Researcher: The surface this binder covers is a mostly helical patch, with adjoining loops, on a PIN domain-containing protein from Burkholderiaceae.

The target sequence is: MNAKKIFFDTNTLLYLLSSDTKKADWVTKNLQQSNVISVQVLNEFTSASIRKIKISNSELDEFLDLFTSTFNVRSLDIDTFETGLMVSRRYGYHHYDSMIIAAALQAGCEKLYSEDMQHRQVIDKRLQIVNPFL

The starting 65-residue minibinder is: HKATKAEKKKLRREIESAKRMEKRELREIRRRAVEEGDPNAEATAKIVRILYQLQIRNRKLVIRQ

Modeller: The binder lays its second helix across that patch. Every structure and every change in binding here is a prediction, not a measurement.

Researcher: What is the effect on binding of L11H, in the binder's first helix?

Modeller: Negative, by prediction. L11 only grazes target T21, and the histidine mutant cannot be placed reliably. So slight a contact doesn't explain the loss. The start remains our template, the best design so far.

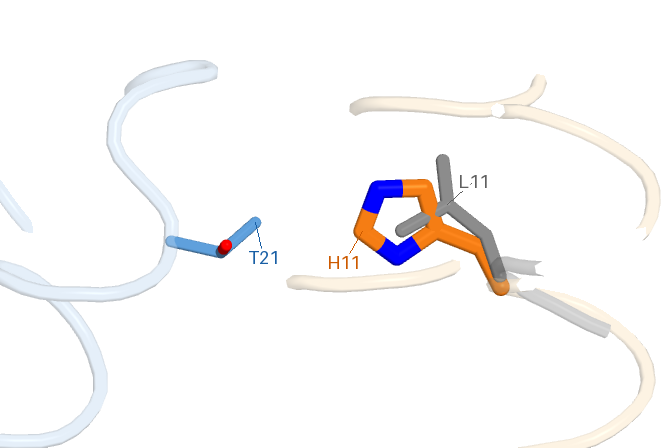
L11H is overlaid on the earlier pose, with the old side chain gray, the new one orange and target T21 blue. Each close-up shows one of several predicted models, with close polar atoms joined by dashes; the text goes by what most predictions agree on, which may be fewer bonds.

Researcher: Is L61H, in the second helix, a favourable change?

Modeller: No, it is predicted to be unfavourable. L61 rests against target L17 and I53, while the mutant has no dependable pose. Those greasy neighbours probably suit leucine better than a polar ring. Leucine stays.

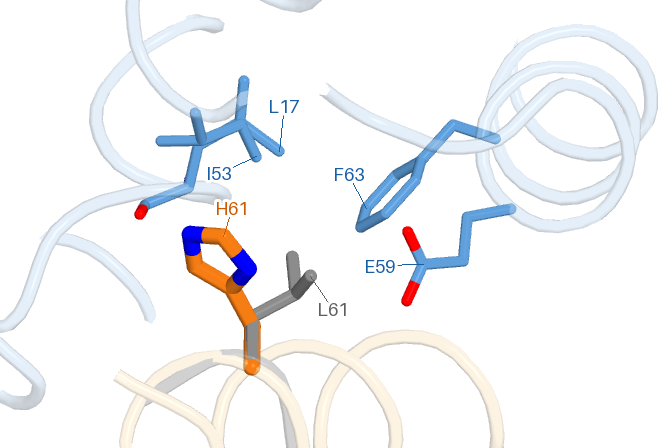
L61H is overlaid on the earlier pose, among target L17, I53, E59 and F63.

Researcher: Is R57I likely to make the binder stickier?

Modeller: Yes, it is expected to be stickier, and becomes the template. R57 lies against target E62 and F63, forming a salt bridge with E62. Isoleucine keeps both neighbours without the bridge, suggesting that the charge is dispensable.

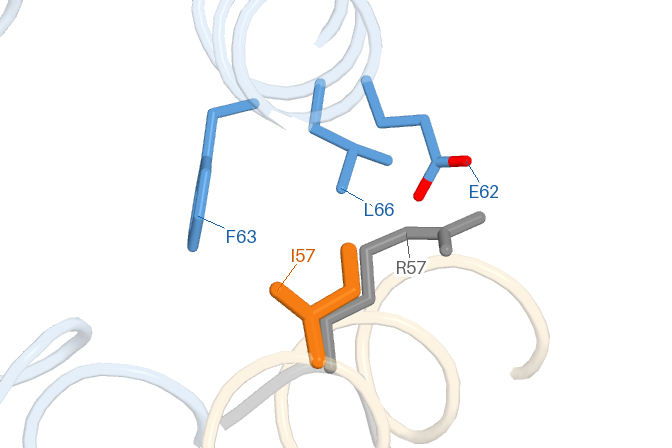
R57I is shown with target E62, F63 and L66.

Researcher: Is the R59I mutant worth pursuing?

Modeller: No, its predicted binding is far worse. R59 leans on target T21 and pairs with the charge of target D25. With isoleucine, which cannot make that salt bridge, the binder's placement becomes uncertain. This charge seems to matter, and arginine stays.

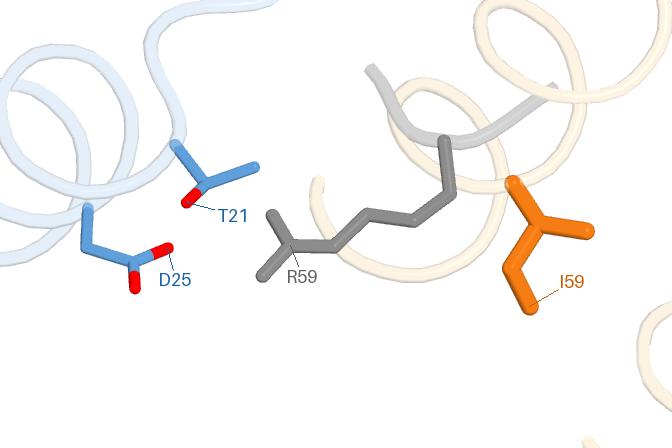
R59I is shown with target T21 and D25.

Researcher: What is the effect of L11I and V62I together?

Modeller: Positive, as modelled, and both join the template. Binder position 11 gives up its faint touch on target T21, while I62 meets target S19 as valine does. The larger side chain may fit there more snugly, but neither mutation can be credited alone.

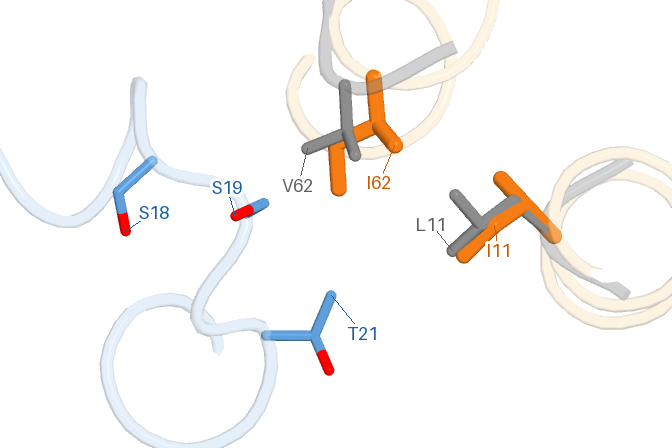
V62I and L11I appear with target S18, S19 and T21.

Researcher: Could you say whether R64M is favourable?

Modeller: It is computed to be unfavourable. R64, near the binder's end, hydrogen-bonds to the backbone of target I53 and forms a salt bridge with target E59. Methionine merely brushes E59, so length without those polar interactions appears insufficient. Arginine stays.

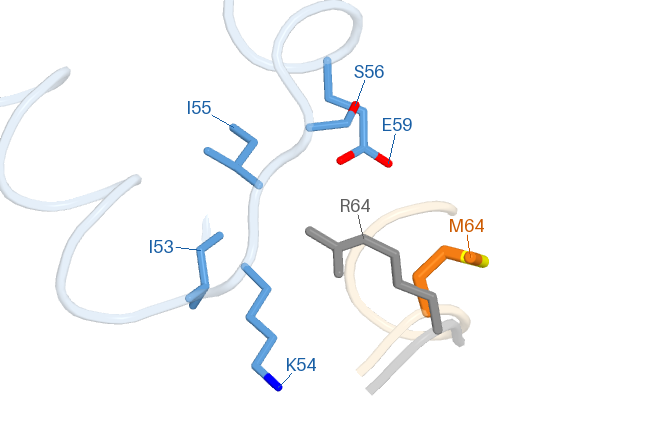
R64M appears with target I53, K54 and E59.

Researcher: Would E35N make the binder stickier?

Modeller: No, predicted binding is about unchanged. Neither glutamate nor asparagine at this first-helix position makes lasting contact with the target, which probably explains the indifference. The template keeps E35.

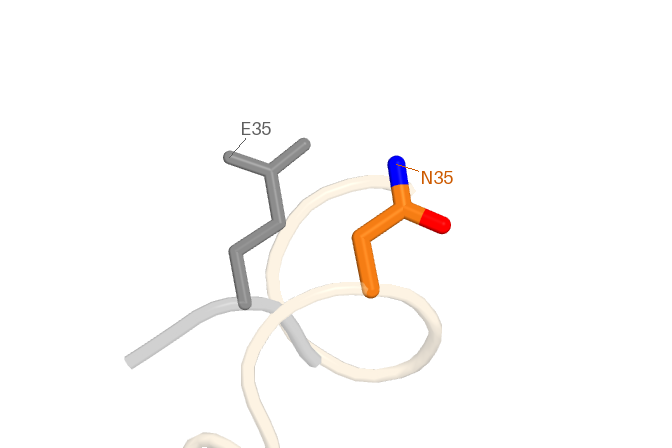
E35N is shown with no target residue near enough to draw.

Researcher: Is L51T worth pursuing?

Modeller: Yes, it is predicted to bind better, and is carried forward. Both side chains sit against target T28, but threonine adds a hydrogen bond to that residue's backbone. A compact polar group seems to suit this spot.

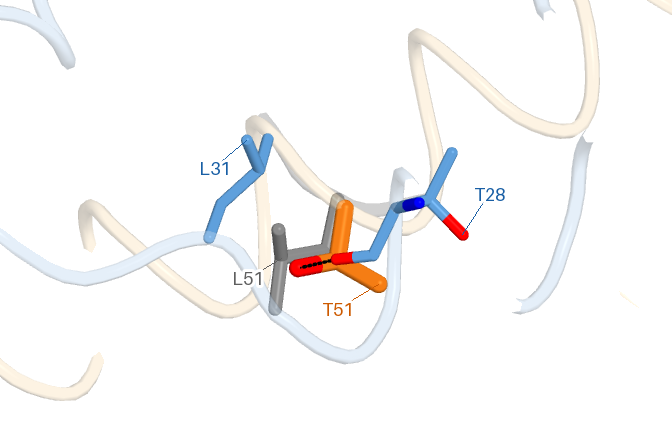
L51T appears with target T28 and L31.

Researcher: What is the effect of T51H with L61Y?

Modeller: Strongly negative, by prediction, so neither is kept. H51 retains threonine's contacts, adding target K29 and a hydrogen bond to the backbone of target L31. Y61 keeps target L17 and I53 but loses F63. Elsewhere, binder I50 leaves target L66, and binder R64 loses its backbone bond. The bulkier rings may unseat the helix, though the blame can't be divided.

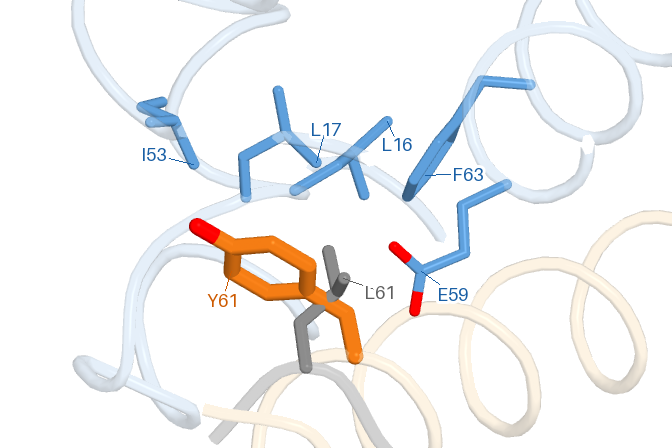
L61Y is shown among target L16, L17, I53, E59 and F63.

Researcher: Is R64K a favourable change?

Modeller: It is neutral as modelled, neither helpful nor harmful. Lysine keeps the salt bridge to target E59 but drops the bond to the backbone of target I53. Set beside methionine, that suggests positive charge is the main requirement. The template retains arginine.

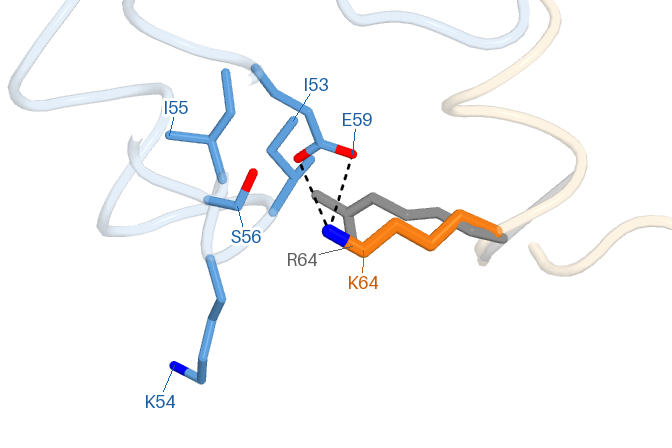
R64K appears with target I53, K54 and E59.

Researcher: Is L54H likely to make the binder stickier?

Modeller: No, it is expected to be far less sticky. L54 nestles against target T28, F63 and L66. Histidine instead meets target A24 and bonds to the backbone of target L16. Binder Q53 loses target L66, and binder L61 loses target L17 and F63. A hydrogen bond apparently cannot replace this hydrophobic centre, so leucine stays.

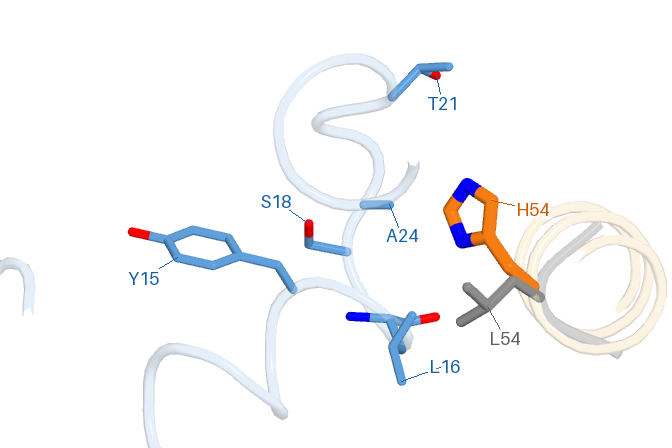
L54H is shown with the old binder overlaid on the new pose, beside target Y15, L16 and A24.

Researcher: Is the mutant with I11K and I62V worth pursuing?

Modeller: No, it binds worse in the prediction, and both isoleucines stay. K11 skims target T21, where I11 has no persistent contact, and V62 still meets target S19. This undoes half of the earlier pair, but isolates neither position, and the contacts explain little.

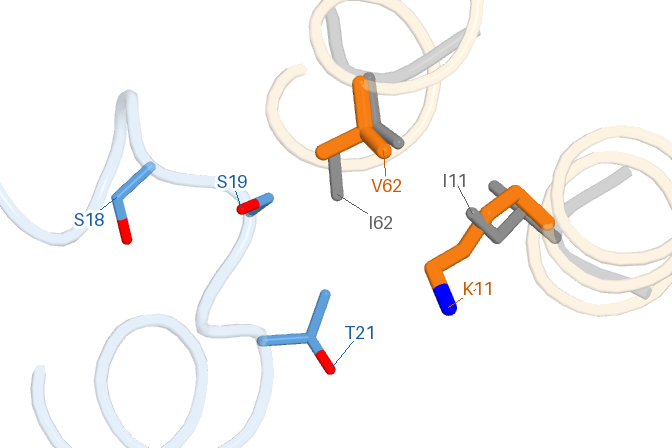
I62V and I11K appear with target S18, S19 and T21.

Researcher: What effect does L54G with R64E have?

Modeller: A strongly negative one is predicted, with no trustworthy pose, so both are dropped. Glycine removes the side chain that meets target T28, F63 and L66, and tends to loosen helices. Glutamate replaces the partner of target E59 with a like charge. Either could be damaging.

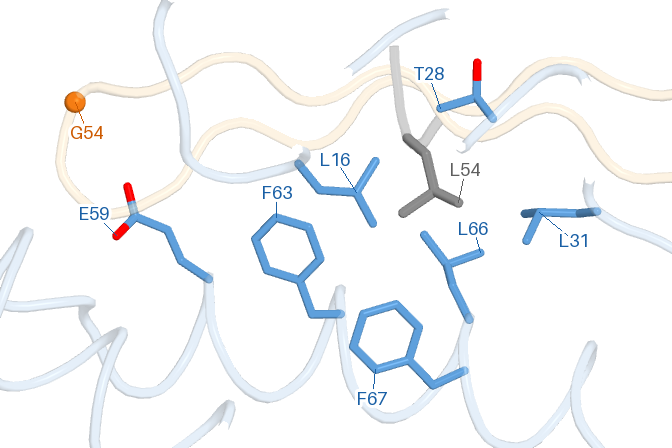
L54G is overlaid on the earlier pose, among target L16, T28, F63, L66 and F67.

Researcher: Are A43L and Q65Y favourable together?

Modeller: No, the pair is computed to be unfavourable and is left out. L43 firms up alanine's light contact with target Q33. At the binder's tip, Y65 trades glancing contacts with target L17 and I53 for a hydrogen bond to the backbone of target K54. Binder R64 loses its backbone bond, but R64K tolerates that, so the cause is unclear.

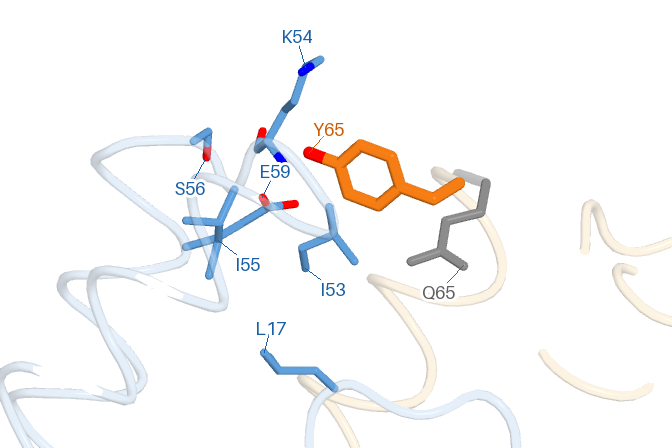
Q65Y appears with target L17, I53 and K54.

Researcher: Would R49Y with I50A make the binder stickier?

Modeller: Yes, stickier by prediction, and both enter the template. R49 has no stable target contact, whereas Y49 lies on target L66. Binder position 50 moves from target L66 and S69 to T70. Binder A43 and I47 also settle against target Q33 and L31 respectively, and binder Q55 hydrogen-bonds to target T28. Together, the mutations may let the helix sit closer.

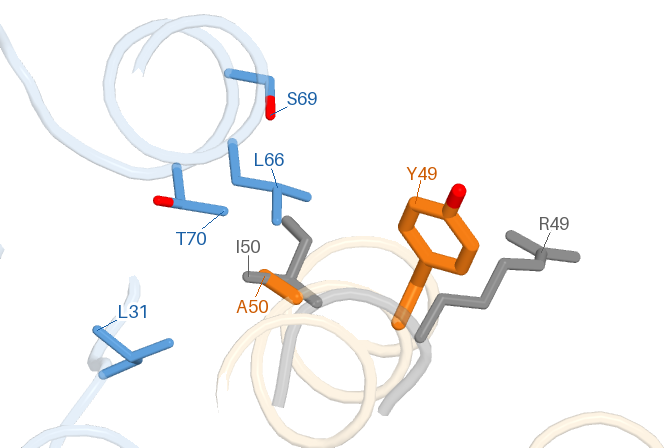
I50A and R49Y appear with target L31, L66, S69 and T70.

Researcher: Is the reversal, I57R, worth pursuing?

Modeller: Not for binding, which is predicted to be about the same. Arginine keeps the contacts with target E62 and F63 and restores the salt bridge, again without benefit. Isoleucine stays, though its earlier advantage may depend on the surrounding sequence.

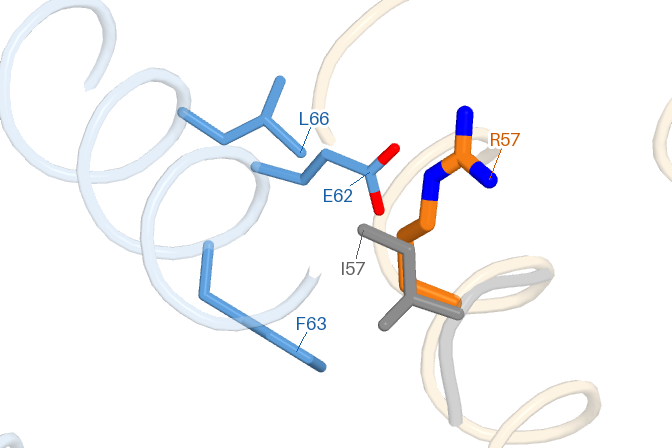
I57R is shown with target E62, F63 and L66.

Researcher: What does R59A do to binding?

Modeller: Negative is the prediction. Alanine loses the contact with target T21 and the bridge to target D25, and binder L54 slips off target T28. As with isoleucine here, the missing charge pair is a plausible cause. Arginine stays.

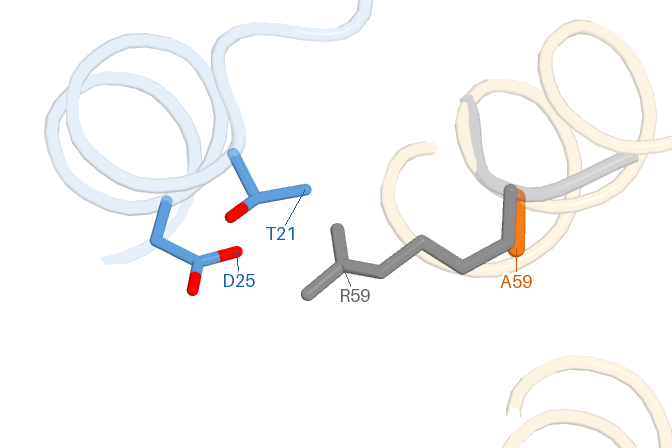
R59A is shown with target T21 and D25.

Researcher: Is N58W a favourable change?

Modeller: No, it is modelled as highly unfavourable and is not kept. N58 touches target L16 and hydrogen-bonds to the backbones of target L16 and S18. Tryptophan instead reaches target L17, F45 and I53, and the binder shifts. Contacts form elsewhere, such as binder Y52 with target T28, but binder T51 loses its backbone bond, and binder A43 and Q53 lose their partners. The ring is probably too large for asparagine's niche.

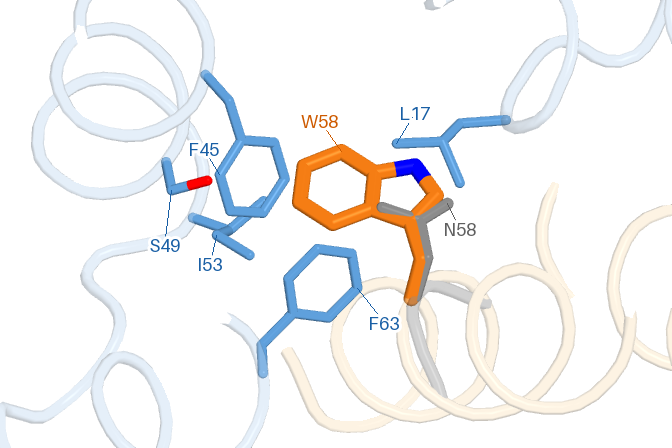
N58W is shown with the old binder overlaid on the new pose, beside target L17, F45 and I53.

Researcher: Which design comes out best overall?

Modeller: The template carrying L11I, R49Y, I50A, L51T, R57I and V62I. It is predicted to bind far better than the start, and its interface is modelled with confidence.

Its sequence is: HKATKAEKKKIRREIESAKRMEKRELREIRRRAVEEGDPNAEATAKIVYATYQLQIINRKLIIRQ

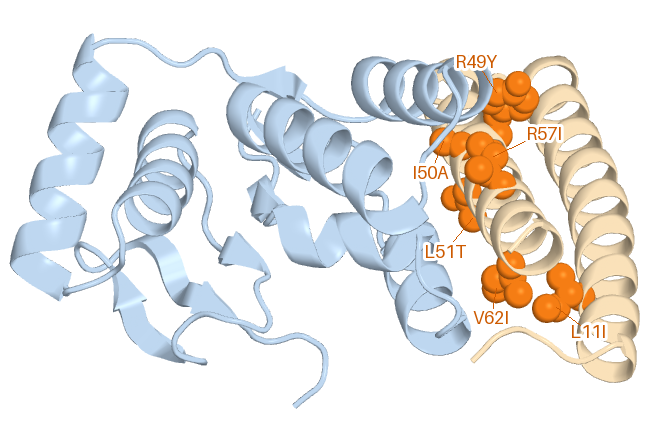
The whole final complex shows the target in pale blue and the binder in pale orange, with side chains that differ from the start as orange spheres.

Researcher: What does this target want from a binder?

Modeller: The predictions favour a helix with a hydrophobic centre and polar anchors around it. Binder L54 sits among target L16, T28, F63, L66 and F67, and binder L61 against target L17, I53 and F63. Binder N58 supplies compact backbone hydrogen bonding. Positive charges face the target's acids: arginine at binder position 59 for D25, and arginine or lysine at 64 for E59. Binder position 57 needs no charge.

Further along the binder, they favour threonine at 51 against target T28, and tyrosine at 49 paired with alanine at 50 over target L66 and T70. Isoleucines at 11 and 62 are likewise supported only as a pair. They argue against histidine in place of the central leucines, a bulky ring at 58, and removing the positive charge at 59 or 64. New contacts are no assurance of better predicted binding when they displace the central ones.